Q: The target is a VOC family protein from a Chloroflexota bacterium: MPDTQPVPEGYATITPYLVVTDAPAYLDFLANAFDAVERMRMEMPDGEIGHAEVEIGDSVVMVSDATPPEFPPTIAQMHVYVEDVDSTFVVAVKAGATAVADPEDQPYGDRIARIVDPSGNRWSIATHIEDVDMDELARQMAEGEEG

The starting antibody Fv, numbered sequentially along each chain, is: VH: EVQLVESGGGLIQPGGSLRLSCAASGLTLSYYRMSWVRQAPGKGLEWVSVIYAGGVTEYADSVKGRFTISRDNSKNTLYLQMNSLRAEDTAVYYCARLDLEESSWGQGTLVTVSS VL: DIQMTQSPSSLSASVGDRVTITCQASQDIYTILNWYQQKPGKAPKLLIYDADNLQTGVPSRFSGSGSGTDFTFTISSLQPEDIATYYCQQLYRLPFTFGQGTRLEIK

Structure prediction before any mutation:
């Protein structure tokens, strides 16, 4: 008989769980902004989302409707790597996000934009554009501060 | 029909405080990011503050540290607490839903800051 | 902050005229721009969203175009009820800045 795995197949050890107001609309935002593909959705009799899961690239994100006071909306800070930050950023803003920082190259080799999504969760959206030696960068930054 | 009704405006001296309210019907405030927008007499529109659906808040630099946006979901009411008021805060204050494809506005409440 | 510059500040035109108002953003805002109509003593009303989409219930004589930094609002045939101040607003990033407004009058 197959062994039961402690981390089930198709999941990572850590999975973000976002609790939001109006989870159906938030799932639409994730689909539109990040090409999230819905894996499952469990609706309660009143139409609220008890549990939902989407895939963004190789990662699973869990979503549910807030049920205060027991389960208030969460505030998350998410970092997502995408193929093209410039296009994803625009799509996210048109899908209802607010731009915080335009796409810009960083000294650590990522091109990064920042948004706030319709629920108020913060996202950094990045494309890795250069492999940088982080120890060398840290030394250079320390020498610059001394100068 | 969406209705947003502001109240709490009035005449106040510089350094004073006021709390504005915005009662909503036909729209559940906790589902949307909600803003305050002001308009000085005879002048243009100025965005003041936003509260996101999840409760995160942001402010224009001109009011940051003095104004606080908040929401009471059980009363479906948006608030703007205004402290340390200045003459340049004199305006009609609108509560508004400002989304790319939708907007809803109240009719505004006048705040006059004068000695 | 993103500055929104409208032109002209005021405009006088006859009934039936084509009216054009422009809005320039100080940086690229893609198409994330709305146009509002405000009549005296009233709240603003959304007419055009996302640069070129007509809001439900808005007459087809209103239109918008543009992307990036340069945007245009047009009334194809001015009607008496179109007398108002018109504002553009970017919703791209905080603060959500408005243009200074264009006051439209009938000659």
């Amino acid at each position: 008989m197959p062994d039961t795995q402690p981390v089930p197949e198709g999941y990572a050890t850590i999975t973000p769980y976002l609790v939001v107001t109006d989870a159906p609309a938030y799932l639409d935002f994730l689909a539109n902004a990040f090409d999230a593909v819905e894996r499952m959705r469990m609706e309660m009799p009143d139409g609220e989302i008890g549990h939902a899961e989407v895939e963004i690239g190789d990662s699973v994100v869990m979503v549910s409707d807030a049920t205060p006071p027991e389960f208030p909306p969460t505030i998350a800070q998410m970092h997502v790597y995408v193929e093209d930050v410039d296009s994803t950023f625009v799509v996210a803003v048109k899908a209802g996000a607010t731009a915080v920082a335009d796409p810009e190259d960083q000294p650590y080799g990522d091109r990064i934009a920042r948004i706030v999504d319709p629920s108020g969760n913060r996202w950094s959206i990045a494309t890795h554009i250069e492999d940088v030696d982080m120890d060398e960068l840290a030394r250079q930054m320390a020498e610059g501060e001394e100068g | 029909e969406v209705q947003l009704v502001e109240s709490g405006g009035g005449l106040i001296q510089p350094g004073g405080s006021l709390r504005l309210s915005c009662a909503a019907s036909g729209l559940t405030l906790s589902y949307y990011r909600m803003s305050w927008v002001r308009q000085a007499p005879g002048k243009g529109l100025e965005w003041v503050s936003v509260i996101y659906a999840g409760g995160v808040t942001e402010y224009a630099d001109s009011v940051k540290g003095r104004f606080t946006i908040s929401r009471d979901n059980s009363k479906n009411t948006l608030y703007l607490q205004m402290n340390s008021l200045r003459a340049e805060d004199t305006a009609v204050y609108y509560c508004a839903r400002l989304d790319l494809e939708e907007s809803s506005w109240g009719q505004g409440t006048l705040v006059t800051v004068s000695s | 902050d993103i500055q929104m510059t409208q032109s002209p500040s005021s405009l006088s035109a006859s009934v039936g005229d084509r009216v054009t108002i422009t809005c320039q953003a100080s940086q690229d805002i893609y198409t994330i721009l709305n146009w509002y109509q405000q009549k005296p003593g009233k709240a603003p009303k959304l007419l055009i969203y996302d640069a070129d989409n007509l809001q439900t219930g808005v007459p087809s004589r209103f239109s918008g175009s543009g992307s990036g930094t340069d945007f245009t609002f047009t009334i194809s045939s001015l009607q008496p009820e179109d007398i108002a101040t018109y504002y553009c607003q970017q919703l791209y990033r905080l603060p959500f800045t408005f243009g200074q407004g264009t006051r439209l009058e009938i000659k």

A: Every structure and binding outcome here is computed rather than measured.

Q: VL L94 packs against target T98. Is VL L94D an upgrade?

A: No, it is a large predicted downgrade. The mutant has no reliable docked pose, perhaps because a nonpolar contact gives way to a charge that is costly to bury.

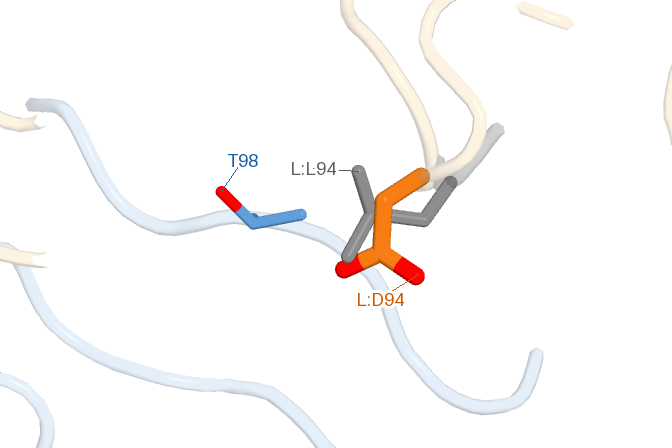
VL L94D beside target T98, with the old side chain gray, the new one orange and target residues blue. Here and below, any dashes link polar atoms that lie close in one sampled model; the text follows the consensus of the predictions, so the two can differ.

Q: VL D50 forms a salt bridge with target K94. VL R93 forms one with target D102, lies against A99 and hydrogen-bonds to the V100 backbone. Do VL D50S and R93D leave binding better or worse?

A: Much worse, by prediction, and the pose becomes uncertain. Both charge pairs are removed, and the new aspartate may repel target D102, but the replacements' effects cannot be separated.

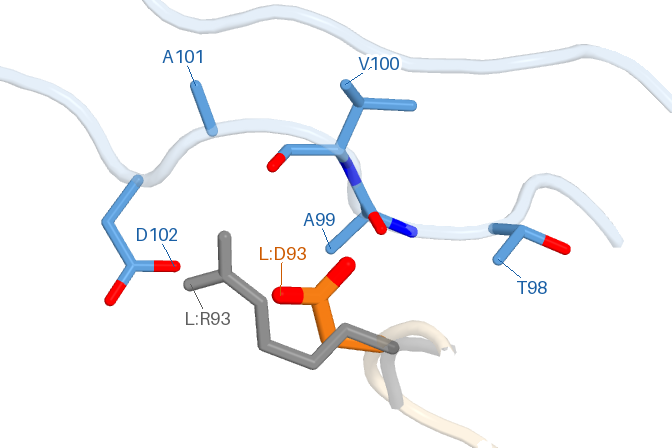
VL R93D near target T98 to D102, overlaid on the earlier design's pose.

Q: Is VL R93Q alone likely to hurt those contacts with target A99, V100 and D102?

A: Yes, it likely hurts badly, leaving no dependable pose. Glutamine can hydrogen-bond but is shorter and neutral, suggesting that arginine's charge or reach matters.

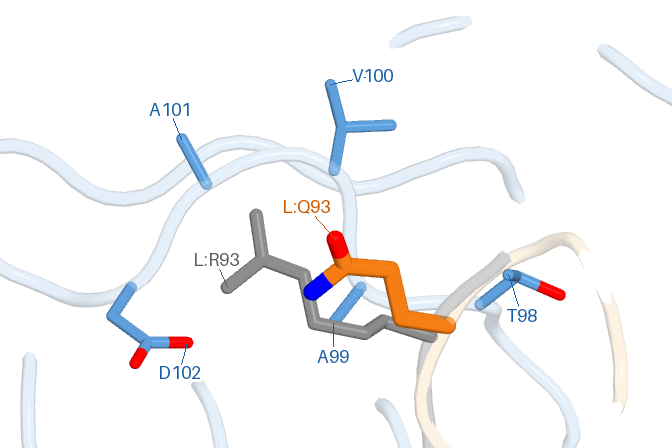
VL R93Q near target T98 to D102.

Q: VH Y52 hydrogen-bonds to target T98 and touches V116 and G120. Does VH Y52P reduce affinity?

A: No, predicted affinity increases, and this becomes the running best. Proline makes no lasting target contact. VH G54 shifts its backbone hydrogen bond from target S119 to P118, and VL D50 adds packing against target K94. Meanwhile, VH R33 loses its bond to target T98, and VH V56 leaves target G120. Proline may favor a better-fitting loop shape, though the contacts alone do not explain the gain.

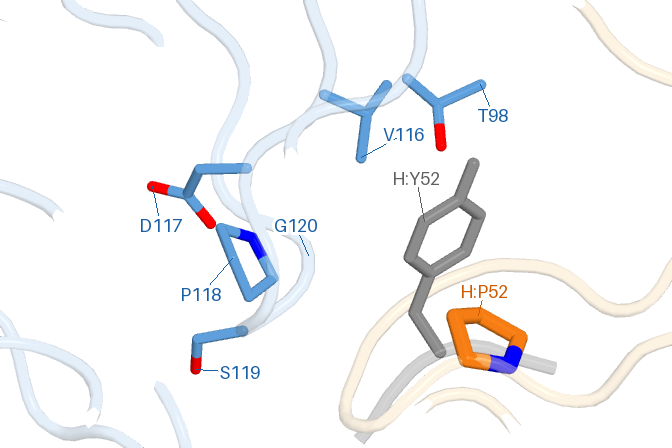
VH Y52P with target T98 and V116 to G120.

Q: VL D50 pairs with target K94, and VL L94 touches target T98. If the running best acquires VL D50N and L94F, which way does binding move?

A: Sharply downward, most likely. No convincing pose emerges. The lost charge, crowding by the larger ring, or both could be responsible.

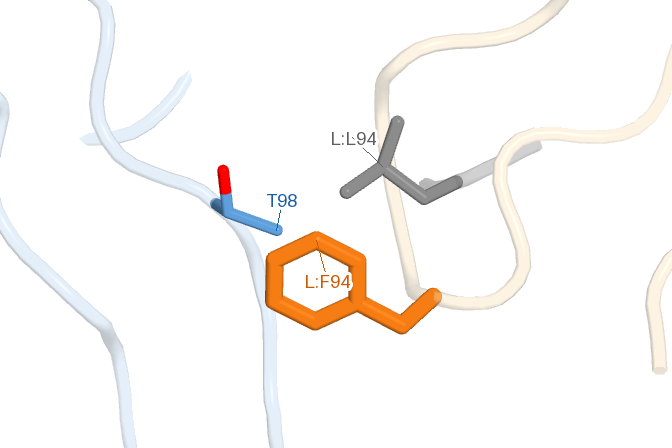
VL L94F beside target T98.

Q: VH R33 grazes target G96, A97 and T98, while VH A53 grazes target T21 and P118. Are VH R33N and A53L an upgrade?

A: No, a predicted downgrade. Leucine packs against target P118, but asparagine only brushes G96. Losing arginine's reach may outweigh the added packing, though neither replacement is isolated.

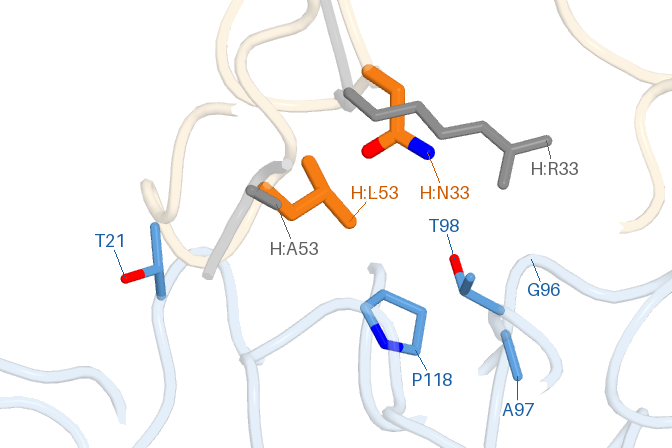
VH A53L and R33N with target T21, G96 to T98 and P118.

Q: VH G54 makes a backbone hydrogen bond with target P118. Does VH G54R leave binding better or worse?

A: Much worse in the prediction. Arginine instead contacts target P73 and bonds to the T74 backbone, while VH Y31 regains target T21 and VH R33 regains target T98. The loop may need glycine's small size or backbone freedom to sit against target P118.

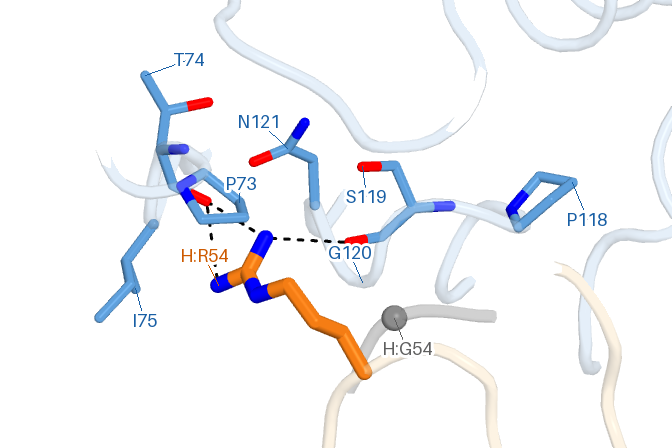
VH G54R with target P73 to I75 and P118 to N121.

Q: VH G54 bonds to target P118, and VL T31 hydrogen-bonds to target K94. Are VH G54T and VL T31Q likely to hurt?

A: Yes, they likely hurt severely, with no trustworthy pose. That fits a preference for glycine, but the longer glutamine could also disrupt the bond to target K94.

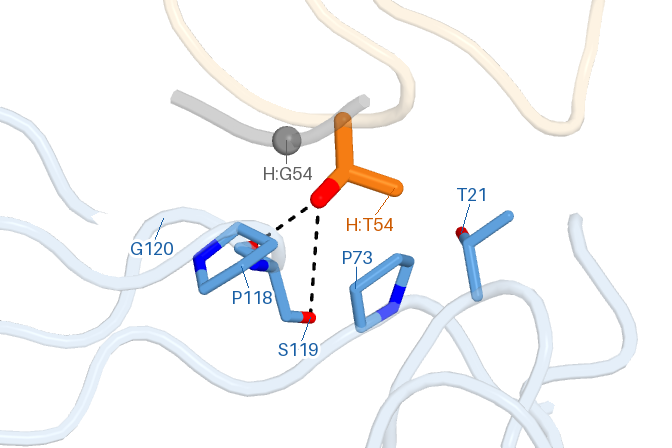
VH G54T with target T21, P73 and P118 to G120.

Q: VH Y31 rests against target D22. Does VH Y31K reduce affinity?

A: No, computed affinity rises, making this the running best. Lysine keeps that contact. Its positive charge may suit the aspartate, although no salt bridge appears.

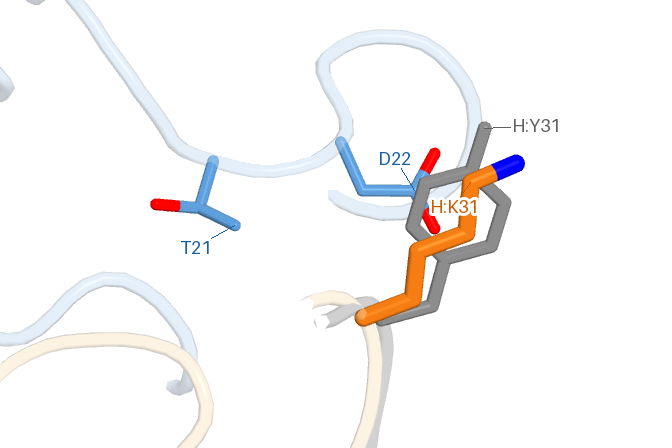
VH Y31K beside target T21 and D22.

Q: VH A53 only skims target T21 and P118. Where does binding move with VH A53Q?

A: Probably nowhere, so the running best stands. Glutamine packs against target P118, but VH K31 loses contact with target D22, and the two may cancel.

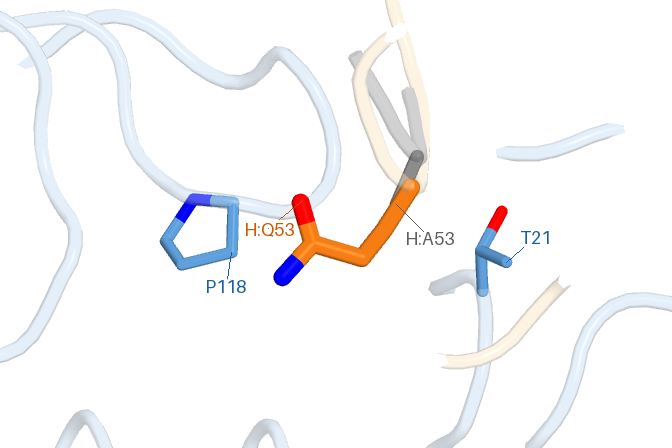
VH A53Q with target T21 and P118.

Q: VH R33 lightly touches target G96, A97 and T98. Is VH R33I an upgrade?

A: No, a large predicted downgrade, without a credible pose. Together with the asparagine mutant, this suggests that a long, positive side chain matters more here than its light contacts imply.

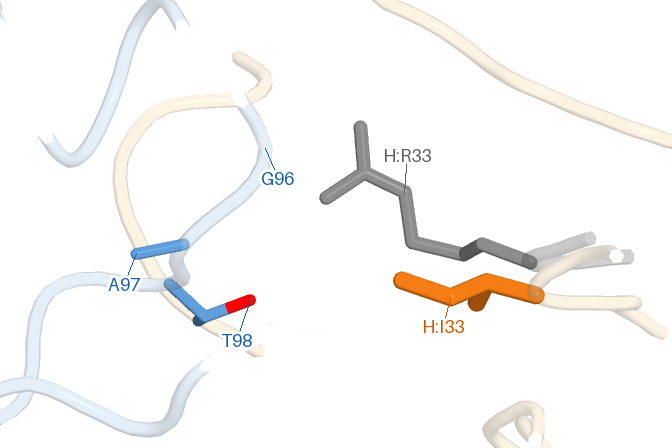
VH R33I near target G96 to T98.

Q: VL D50 pairs with target K94, while VL Y92 packs against target F89 and hydrogen-bonds to D102. Do VL D50N and Y92W leave binding better or worse?

A: Worse, as modelled. Tryptophan covers target F89, V90, V93 and A99 and makes a backbone bond with A99. However, asparagine hardly reaches target K94, and VL T31 loses its bond to that lysine. Weaker hold on the lysine is a plausible cause, but tryptophan may contribute.

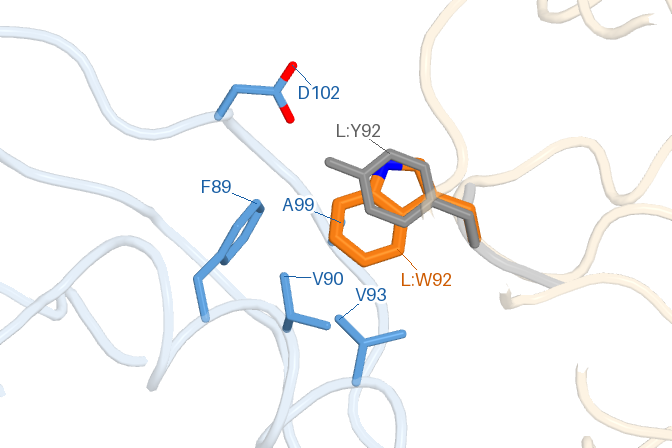
VL Y92W with target F89, V90, V93, A99 and D102.

Q: VL Y92 still contacts target F89 and D102. Is VL Y92H likely to hurt?

A: No, the interaction probably stays the same, and the running best is kept. Histidine preserves both contacts and adds packing and a backbone bond at target A99, while VL Y30 reaches target F89. These additions bring no clear gain, perhaps because a polar ring is an indifferent match for this nonpolar patch.

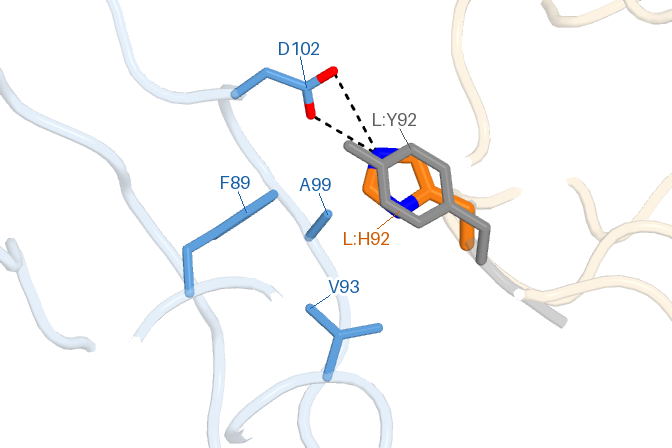
VL Y92H with target F89, V93, A99 and D102.

Q: VH K31 touches target D22, and VL Y92 touches target F89 and D102. Do VH K31Y and VL Y92L reduce affinity?

A: No, expected affinity increases, giving a new running best. The restored tyrosine still touches target D22. Leucine packs against target F89, V93 and A99, with a backbone bond to A99. VL Y30 meets target F89 and takes over the hydrogen bond to D102, and VH R33 again bonds to target T98.

This mutant differs from the earlier VH Y52P design only by VL Y92L, so leucine accounts for the gain over that design, probably by fitting the hydrophobic patch.

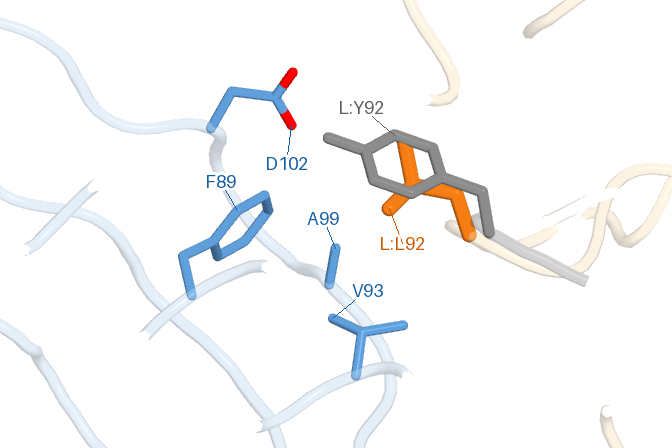
VL Y92L with target F89, V93, A99 and D102.

Q: VL F96 packs against target T98. Which way does binding move with VL F96W?

A: Downward, most likely. Tryptophan keeps no stable target contact, perhaps because its larger ring cannot sit in the same space.

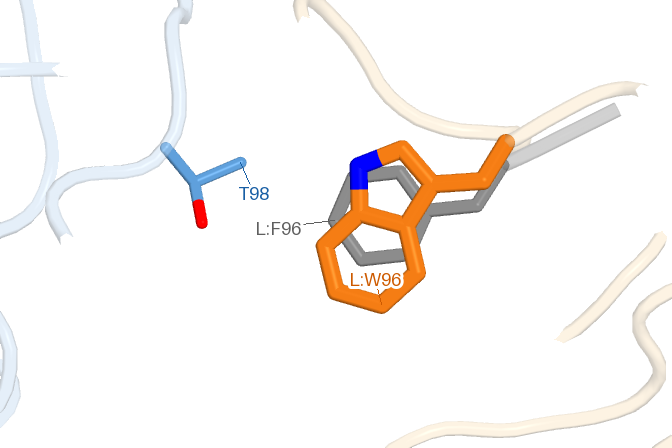
VL F96W near target T98.

Q: VL D50 pairs with target K94, and VL L91 just brushes target V93. Are VL D50N and L91R an upgrade?

A: No, a large predicted downgrade, with no well-defined pose. Removing a negative charge and adding a positive one near target K94 could be unfavorable, though their shares are unknown.

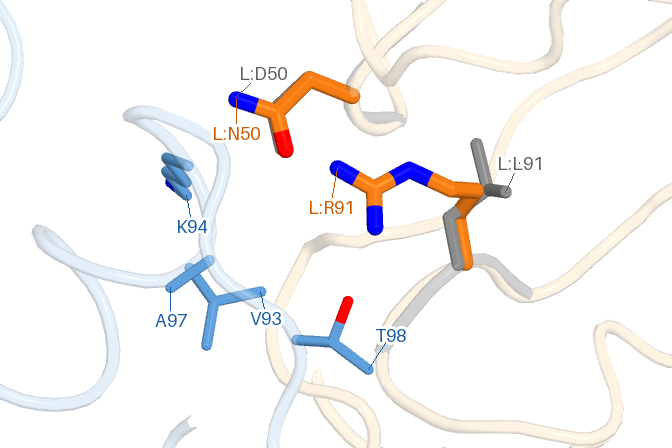
VL L91R and D50N with target V93, K94, A97 and T98, overlaid on the earlier design's pose.

Q: Which design is best overall?

A: The one carrying VH Y52P and VL Y92L, with tyrosine back at VH 31. It has a confidently modelled interface and is predicted to bind far better than the start: VH: EVQLVESGGGLIQPGGSLRLSCAASGLTLSYYRMSWVRQAPGKGLEWVSVIPAGGVTEYADSVKGRFTISRDNSKNTLYLQMNSLRAEDTAVYYCARLDLEESSWGQGTLVTVSS VL: DIQMTQSPSSLSASVGDRVTITCQASQDIYTILNWYQQKPGKAPKLLIYDADNLQTGVPSRFSGSGSGTDFTFTISSLQPEDIATYYCQQLLRLPFTFGQGTRLEIK

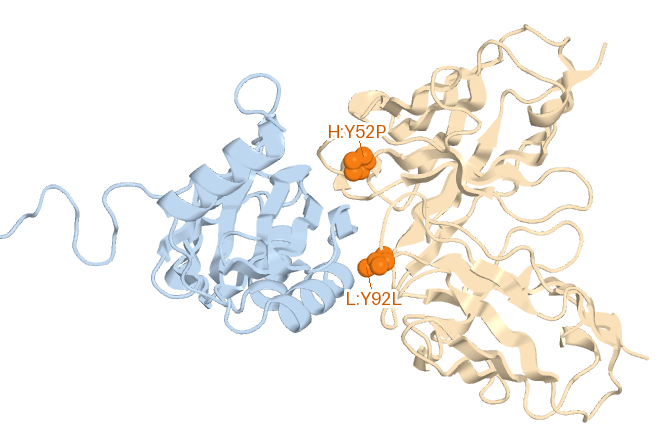
The final complex, with the target pale blue, the binder pale orange and side chains differing from the start as orange spheres.

Q: What does this target want from a binder?

A: The predictions favor nonpolar packing on target F89, V90, V93 and A99, supplied by VL Y30, I32 and L92, with charge pairs alongside. Target D102 favors VL R93. Target K94 is held by acidic VL D50, a hydrogen bond from VL T31 and packing from VH L100. Target T98 suits hydrophobic VL L94 and F96, plus a hydrogen bond from VH R33. VH also favors proline at 52 and glycine at 54, and accepts tyrosine or lysine at 31.

The predictions discourage shortening either arginine, putting an acid at VL 94, or enlarging VL F96 or VH G54. Every mutant lacking VL D50 also fares worse, though each carries a second replacement. Extra contacts alone do not ensure better predicted binding.